User: The target is an HTH merR-type domain-containing protein from bacteria.

Target sequence: MKSFFTPKEVARIIDISYRQIQYWDKTNFIKPSYRRKSKYRLYTFTDLFQLKISKVLRKHGFSIQKLRTTIENLRKLLPQVNHPLIELTFLIDEHKILVFNGDVVMDEKAGESYIKFRVKNLRTEVDSIYPSVETSSFISENRVSFG

Starting nanobody, numbered sequentially along the chain: QVQLVESGGGLVQAGDSLRLSCAASGRTSSLYVMAWFRQAPGKEREFVAAINLDDGRTYYADSVRGRFTISKDNAKNTVNLRMNSLKSEDTAIYYCAATDLDLEDIDEIKRNMQYWGQGTQVTVSS

Here is the predicted structure of the unmutated complex.
């Protein structure tokens, strides 16, 4: 599975400009997890998920200040979850972040204020743009087993 | 690429009102801020007003605060500038501008506009 993304790939997946990606790095909002040779930004899938959440929440009218607080809280939460990120669903409103293992079906009335982020959906979006190709196993056959 | 087209300029008398419109077309989904600037003959281009397209927050130069109102039409990718109580010093070419940066303050807005329209003339006679 593709795990690292250049800014060009981020821009294509998230549909934000290269300039906006750089701006969020420069203003310490969402930074790439790695830099190669001190200038090439590399984003992880977790970084990408934060960018996706940020775009969607802004489209739903979150102020920039509220967005920054929400993403900061998300970052504090992620290390505490004892499940693979890909299996999680996040419900986010202006006040809190709820995390569930697996999908969540919302009662229309109870879920009116929450925006749902199923992590597998982002993985599906990534794979639709950068599909995995089956790798030939021929090279792997040169390993020698010892008993 | 984004294209911006201004309309609504003209000749009016001091005290009159005028409404400018700016239509954005092309790849508009990446835009965050639209703004109006103006340039009088022999002067540098100056900021007038701006609006954030996602949260609707507005920004005004001190010289127009209380007289001009910027608004957006969510359905049409259009930003309007209603100019009330016009003065002769409001005479200028008015330019629509836009950026793909989600900017928070006037100083950043002044420095970071990426796309510019051709301008529309507003003339206020005494």

Advisor: All the structures and effects discussed here are model-based predictions, and none has been tested experimentally.

User: Would you expect Asp55 to Gln, in CDR2, to loosen this binder's hold on the target?

Advisor: No, it is predicted to tighten it. Asp55 forms a salt bridge with the target's Arg58. Gln gives up the charge, but its longer amide side chain hydrogen-bonds to Arg58 and to the target backbone at Arg58 and Phe62. The binder's Glu104 picks up a salt bridge to Arg58 and a hydrogen bond to the target's Ile64 backbone. This design becomes the reference.

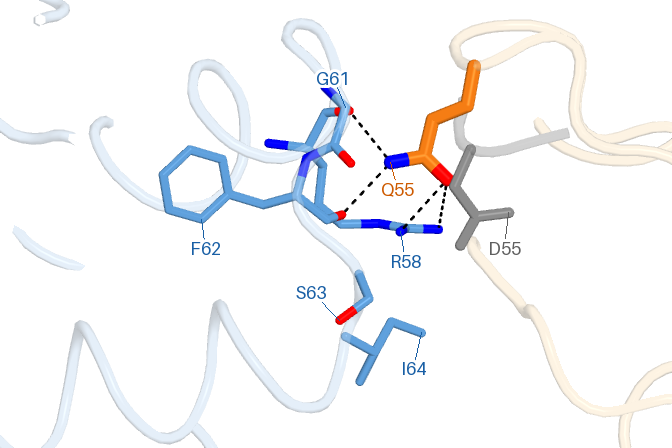
Asp55 to Gln near the target's Arg58 and Phe62, with the old side chain gray, the new one orange and target residues blue. Throughout, dashed lines are the polar contacts of just the one model drawn; some don't hold up in repeat predictions, and the text doesn't count them.

User: How would binding shift if the binder took on Leu103 to Lys, in CDR3?

Advisor: It would likely weaken. Both side chains lie against the target's Tyr23, but the binder's Glu108 loses its hydrogen bond to that tyrosine. An uncharged, greasy neighbor may suit the ring better. Leu103 stays.

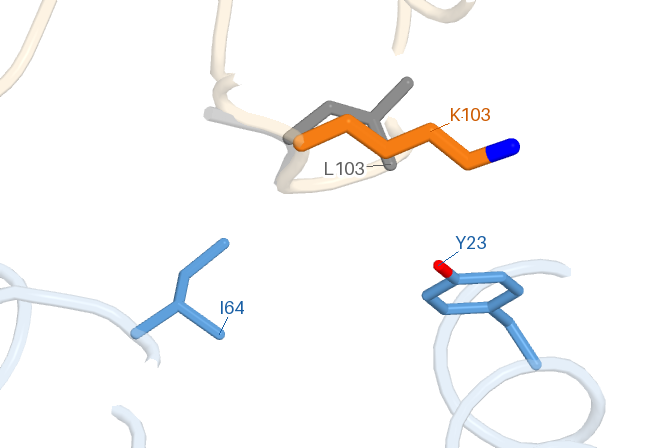
Leu103 to Lys, with the target's Tyr23 and Ile64.

User: What does Glu104 to Leu, next door, do to binding?

Advisor: It weakens predicted binding sharply, leaving no reliable pose. Leu can form neither Glu104's salt bridge with the target's Arg58 nor its hydrogen bond to the Ile64 backbone, which probably explains the loss. Glu104 stays.

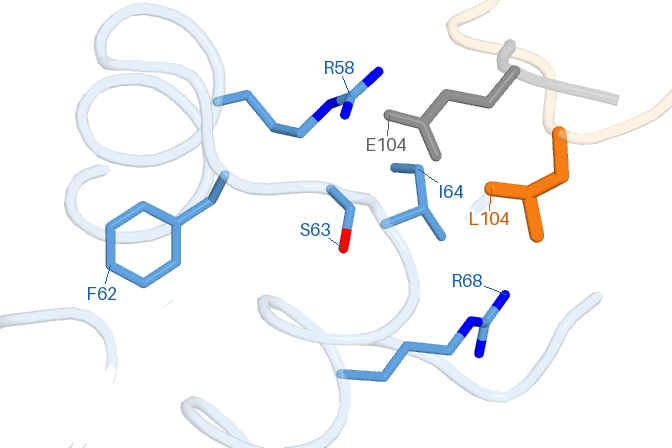
Glu104 to Leu, with the target's Arg58, Ser63 and Ile64.

User: Would you expect Tyr32 to Leu, in CDR1, to loosen the hold?

Advisor: No, the modelled hold is about the same. Tyr32 only grazes the target's Ile16 and Lys55, and Leu only grazes Gln20, so little seems to be at stake. The reference keeps Tyr32.

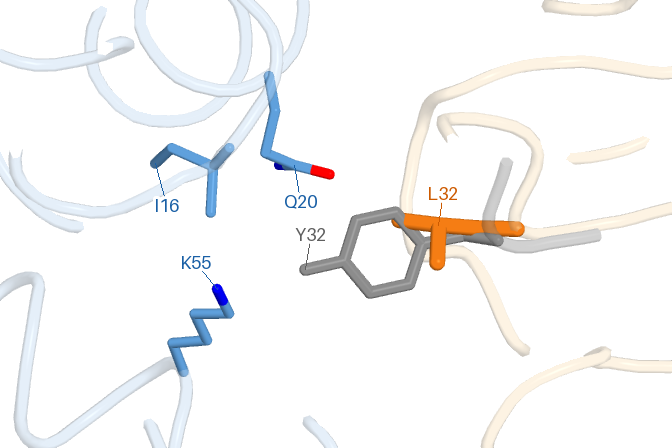
Tyr32 to Leu, with the target's Ile16, Gln20 and Lys55.

User: How would binding shift with Gln55 to Asp, Glu104 to Asp and CDR3's Gln114 to Asp together?

Advisor: It would likely weaken greatly, and no dependable pose emerges. The original residues engage the target's Arg58, Phe62, Ile64 and Arg19. Each replacement is shorter and might fall short of its partners, but the blame cannot be divided. None is kept.

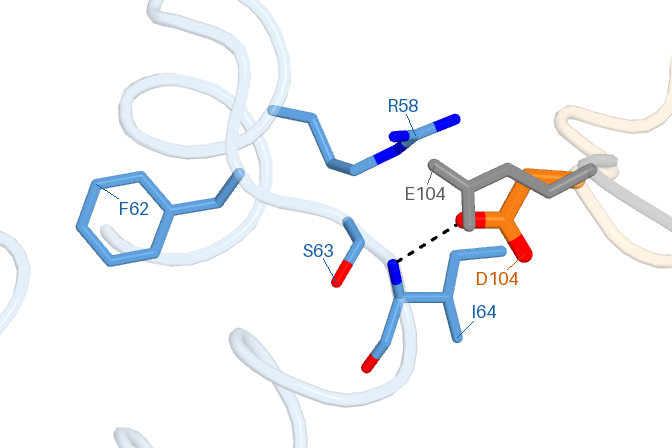
Glu104 to Asp, with the target's Arg58 and Ile64.

User: What does Gln55 to Tyr do to binding?

Advisor: It weakens it in the model. The ring rests against the target's Gly61, and Gln's hydrogen bonds to Arg58 and Phe62 vanish. Bulk seems a poor substitute for an amide that reaches the backbone, so Gln55 stays.

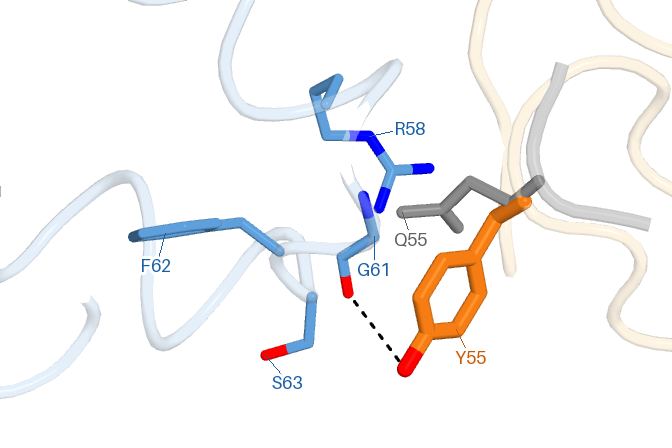
Gln55 to Tyr, with the target's Arg58, Gly61 and Phe62.

User: Would you expect Ser30 to Arg, in CDR1, to loosen the hold?

Advisor: No, the predicted hold tightens. Ser30 makes no lasting contact. The long, positive Arg forms a salt bridge with the target's Asp15, lies along Asp15 and Ile16, and hydrogen-bonds to the Ala11 backbone. Putting an idle position to work probably explains the gain, and Arg30 joins the reference.

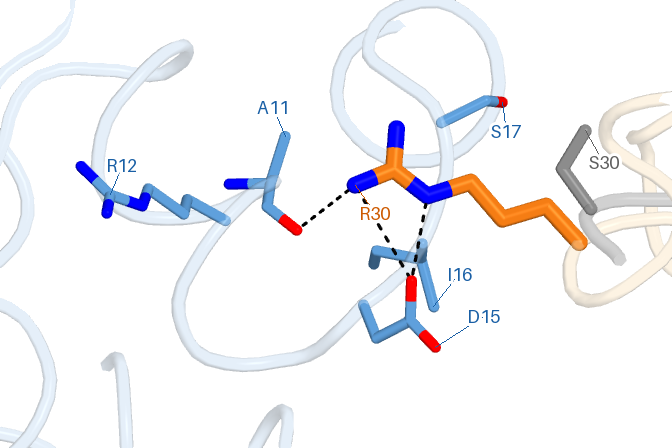
Ser30 to Arg, with the target's Ala11, Asp15 and Ile16.

User: How would binding shift with Asn52 to Glu, in CDR2?

Advisor: It would probably not shift. Asn52 brushes the target's Arg58, while Glu finds no stable partner despite the opposite charge nearby. The binder's Gln55 trades its Arg58 contacts for a hydrogen bond to the target's Lys59 backbone. Asn52 stays.

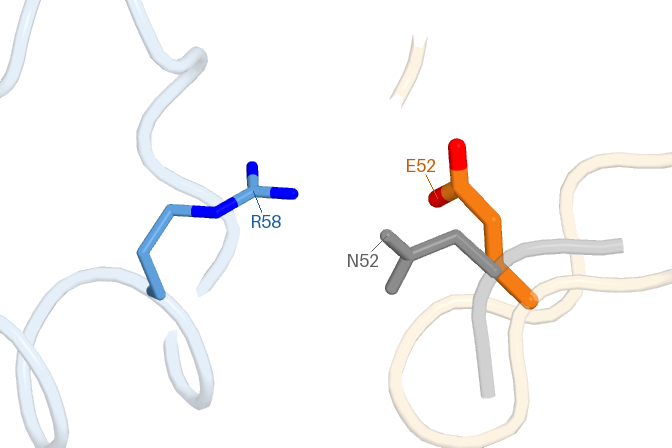
Asn52 to Glu, with the target's Arg58.

User: What does Leu101 to Asp, in CDR3, do to binding?

Advisor: It severely weakens predicted binding, with no trustworthy pose. Leu101 nestles against the target's Arg19, Gln20 and Tyr23. That patch apparently wants nonpolar surface, which a small, charged Asp cannot supply. Leu101 stays.

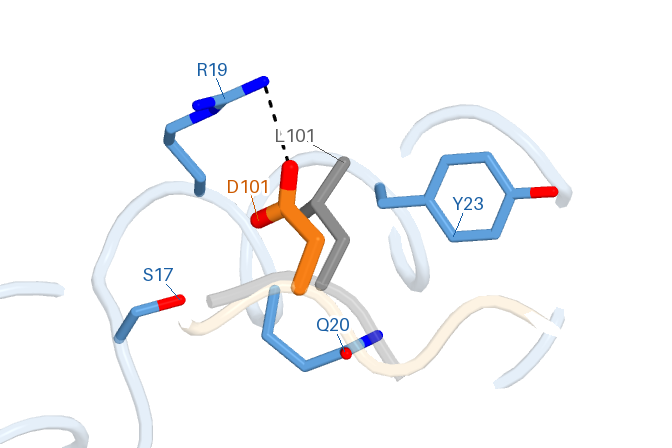
Leu101 to Asp, with the target's Arg19, Gln20 and Tyr23.

User: Would you expect Arg30 to Ser, CDR3's Thr99 to Ala and Glu104 to Asp together to loosen the hold?

Advisor: Yes, the modelled hold loosens greatly. Ser30 forfeits Arg's contacts with the target's Ala11, Asp15 and Ile16, and Ala99 loses a faint touch on Arg19. Asp104 preserves Glu's bonds to the target's Arg58 and Ile64. Losing Arg30 is a likely contributor, though this round cannot separate the mutations. The reference stands.

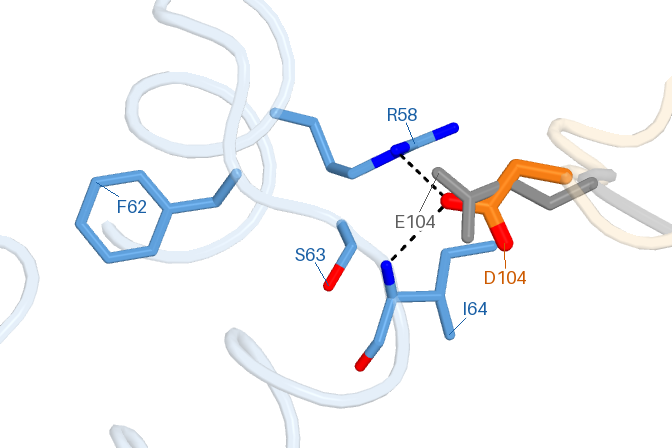
Glu104 to Asp, with the target's Arg58, Phe62, Ser63 and Ile64.

User: How would binding shift with Gln114 to Val?

Advisor: It would probably strengthen. Val gives up Gln's hydrogen bond to the target's Arg19 but still leans against it, and the binder's Asp100 now presses against Arg19 too. Perhaps the compact side chain lets the arginine settle better. Val114 is carried forward.

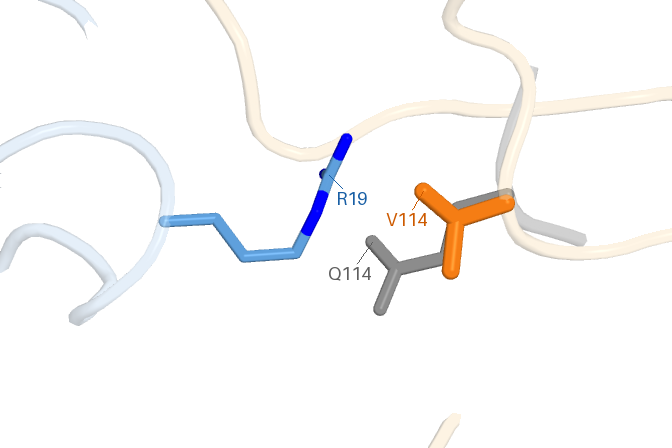
Gln114 to Val, with the target's Arg19.

User: What does Tyr32 to Phe do to binding?

Advisor: Nothing notable; predicted binding holds steady. Without the hydroxyl, the ring sits more firmly against the target's Gln20, while the binder's Val114 slips off Arg19. The position again looks tolerant, and Tyr32 stays.

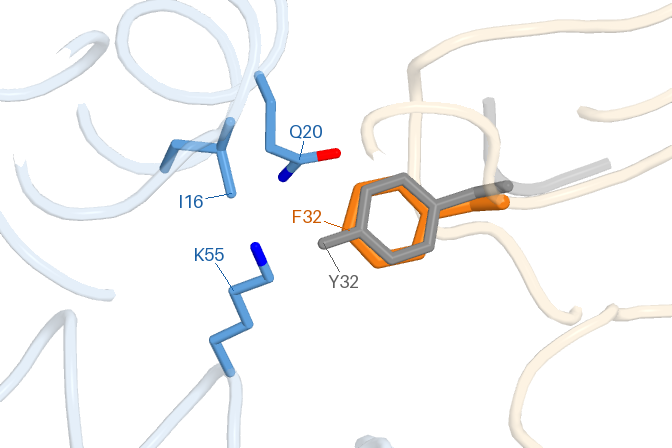
Tyr32 to Phe, with the target's Ile16, Gln20 and Lys55.

User: Would you expect Asn52 to Glu to loosen the hold now that Val114 is present?

Advisor: No, the computed hold is essentially unchanged. Glu52 again fails to engage the target's Arg58, and the binder's Gln55 again moves its backbone hydrogen bond to Lys59. Asn52 stays.

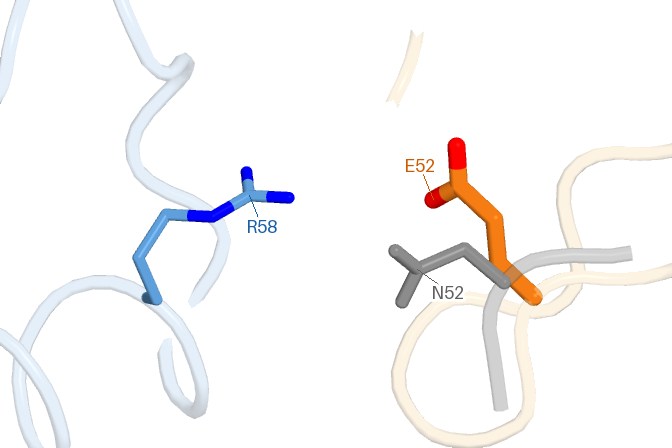
Asn52 to Glu, with the target's Arg58.

User: How would binding shift with Asp102 to Tyr, in CDR3?

Advisor: It would likely weaken a great deal. The backbone hydrogen bond to the target's Gln20 survives, and the ring meets Trp24 and Arg58, but Asp's salt bridge to Arg58 is gone. Charge pairing seems to matter more here than added surface. Asp102 stays.

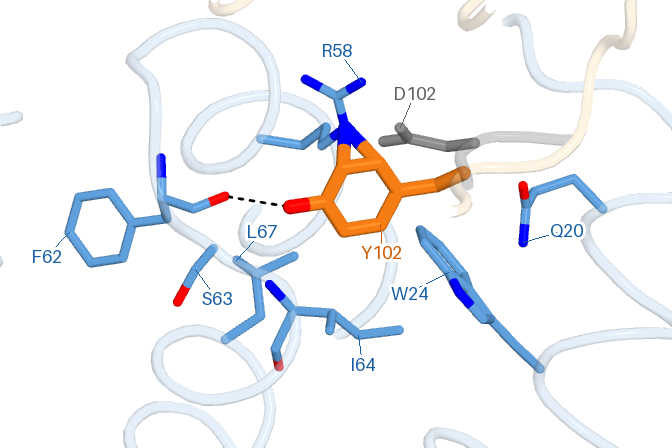
Asp102 to Tyr, with the target's Gln20, Trp24 and Arg58.

User: What does Leu101 to Glu do to binding?

Advisor: It weakens predicted binding heavily. Glu still touches the target's Arg19 but loses Gln20 and Tyr23, and the binder's Glu104 loses its bond to the Ile64 backbone. As with Asp, an acid seems unable to replace Leu's hydrophobic fit, even beside an arginine. Leu101 stays.

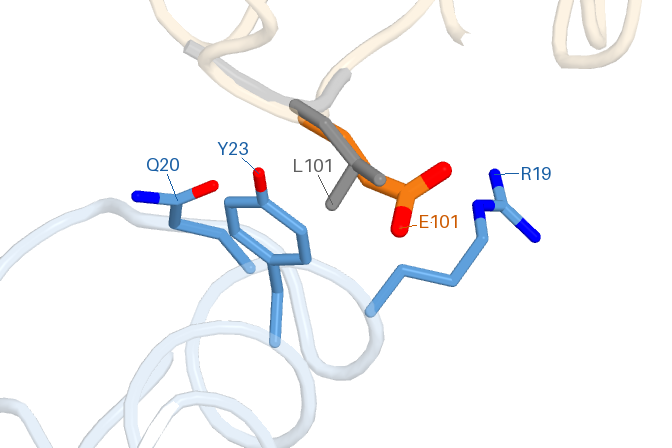
Leu101 to Glu, with the target's Arg19, Gln20 and Tyr23.

User: Would you expect Asn52 to Glu, Glu104 to Asp and CDR3's Arg111 to Lys together to loosen the hold?

Advisor: No, it is predicted to tighten. Glu52 now forms a salt bridge with the target's Arg58, while Asp104 keeps the bonds to Arg58 and the Ile64 backbone. Neither Arg nor Lys at binder position 111 makes steady contact. Since Glu52 alone changes little, the shorter Asp104 may give it access to Arg58, but no single mutation can take the credit. All three enter the reference.

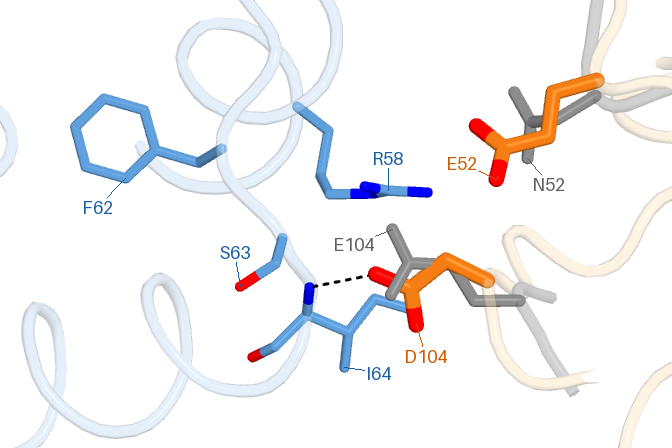
Glu104 to Asp and Asn52 to Glu, with the target's Arg58 and Ile64.

User: How would binding shift with Tyr32 to Val, Asp102 to Glu and Asp104 to Thr together?

Advisor: It would likely weaken drastically, and the pose moves. Val32 makes no steady contact. Glu102 keeps the salt bridge to the target's Arg58 and reaches Trp24, but Thr104 leaves Arg58 and Ile64 for Tyr23, Phe29 and Arg68. The binder's Arg30 loses contacts with the target's Ala11, Asp15 and Ile16. Removing the acid at 104 may unseat the binder, though the mutations cannot be separated. None is kept.

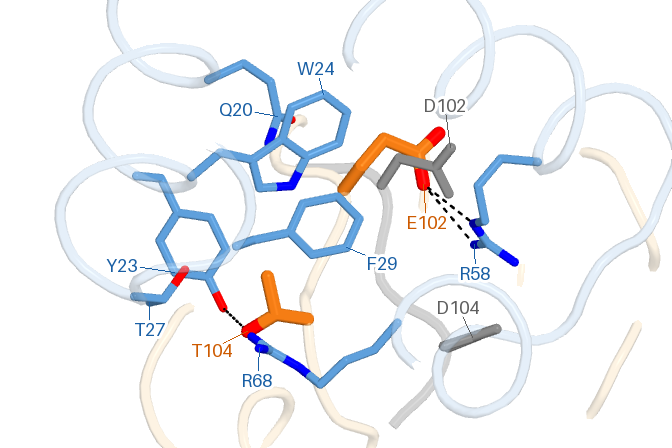
Asp104 to Thr and Asp102 to Glu near the target's Tyr23, Trp24 and Arg58, with the old binder laid onto the new pose.

User: What does Asp54 to Phe, in CDR2, do to binding?

Advisor: It weakens it in the model. Phe lies against the target's Lys59, which Asp only skims. However, the binder's Gln55 loses its bond to the Lys59 backbone, and Asp104 loses its bonds to Arg58 and Ile64. The ring may disturb that network, so Asp54 stays.

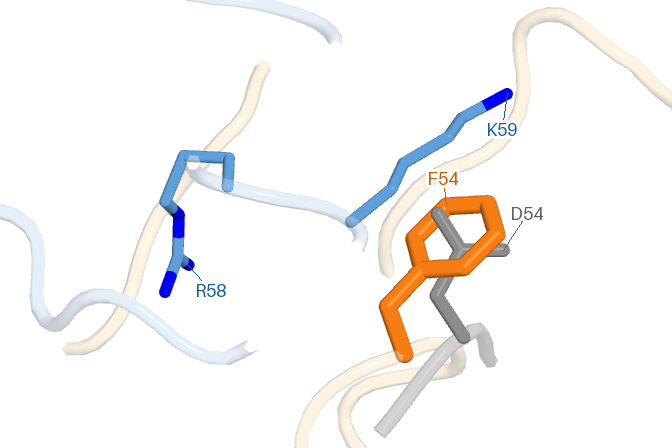
Asp54 to Phe, with the target's Arg58 and Lys59.

User: Which design comes out best, and what does this target want?

Advisor: The best carries Ser30 to Arg, Asn52 to Glu, Asp55 to Gln, Glu104 to Asp, Arg111 to Lys and Gln114 to Val. It is predicted to bind far better than the start, with a confidently modelled interface.

Final sequence: QVQLVESGGGLVQAGDSLRLSCAASGRTSRLYVMAWFRQAPGKEREFVAAIELDQGRTYYADSVRGRFTISKDNAKNTVNLRMNSLKSEDTAIYYCAATDLDLDDIDEIKKNMVYWGQGTQVTVSS

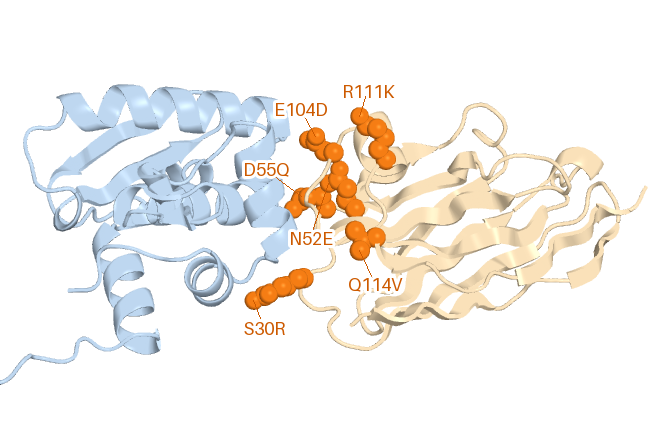
The final complex, with the target pale blue, the binder pale orange and side chains that differ from the start as orange spheres.

The predictions favor acids around the target's Arg58: Asp102, an acid at 104 that also bonds to the Ile64 backbone, and Glu52 when accompanied by Asp104 and Lys111. Nearby, the binder's Gln55 supplies an amide for the target backbone, and across the site its Arg30 pairs with the target's Asp15.

On the target's helix bearing Arg19, Gln20 and Tyr23, they favor nonpolar binder side chains: Leu101, Leu103 and Val114. These are flanked by the binder's Asp100, which bonds to Ser17 and Arg19, and Glu108, which bonds to Tyr23. Binder position 32 tolerates Leu or Phe.

The predictions disfavor acids at binder position 101, Lys at 103, removing the charge at 102 or 104, and the aromatic rings tried at 54 and 55, whose extra contact comes at the expense of polar bonds.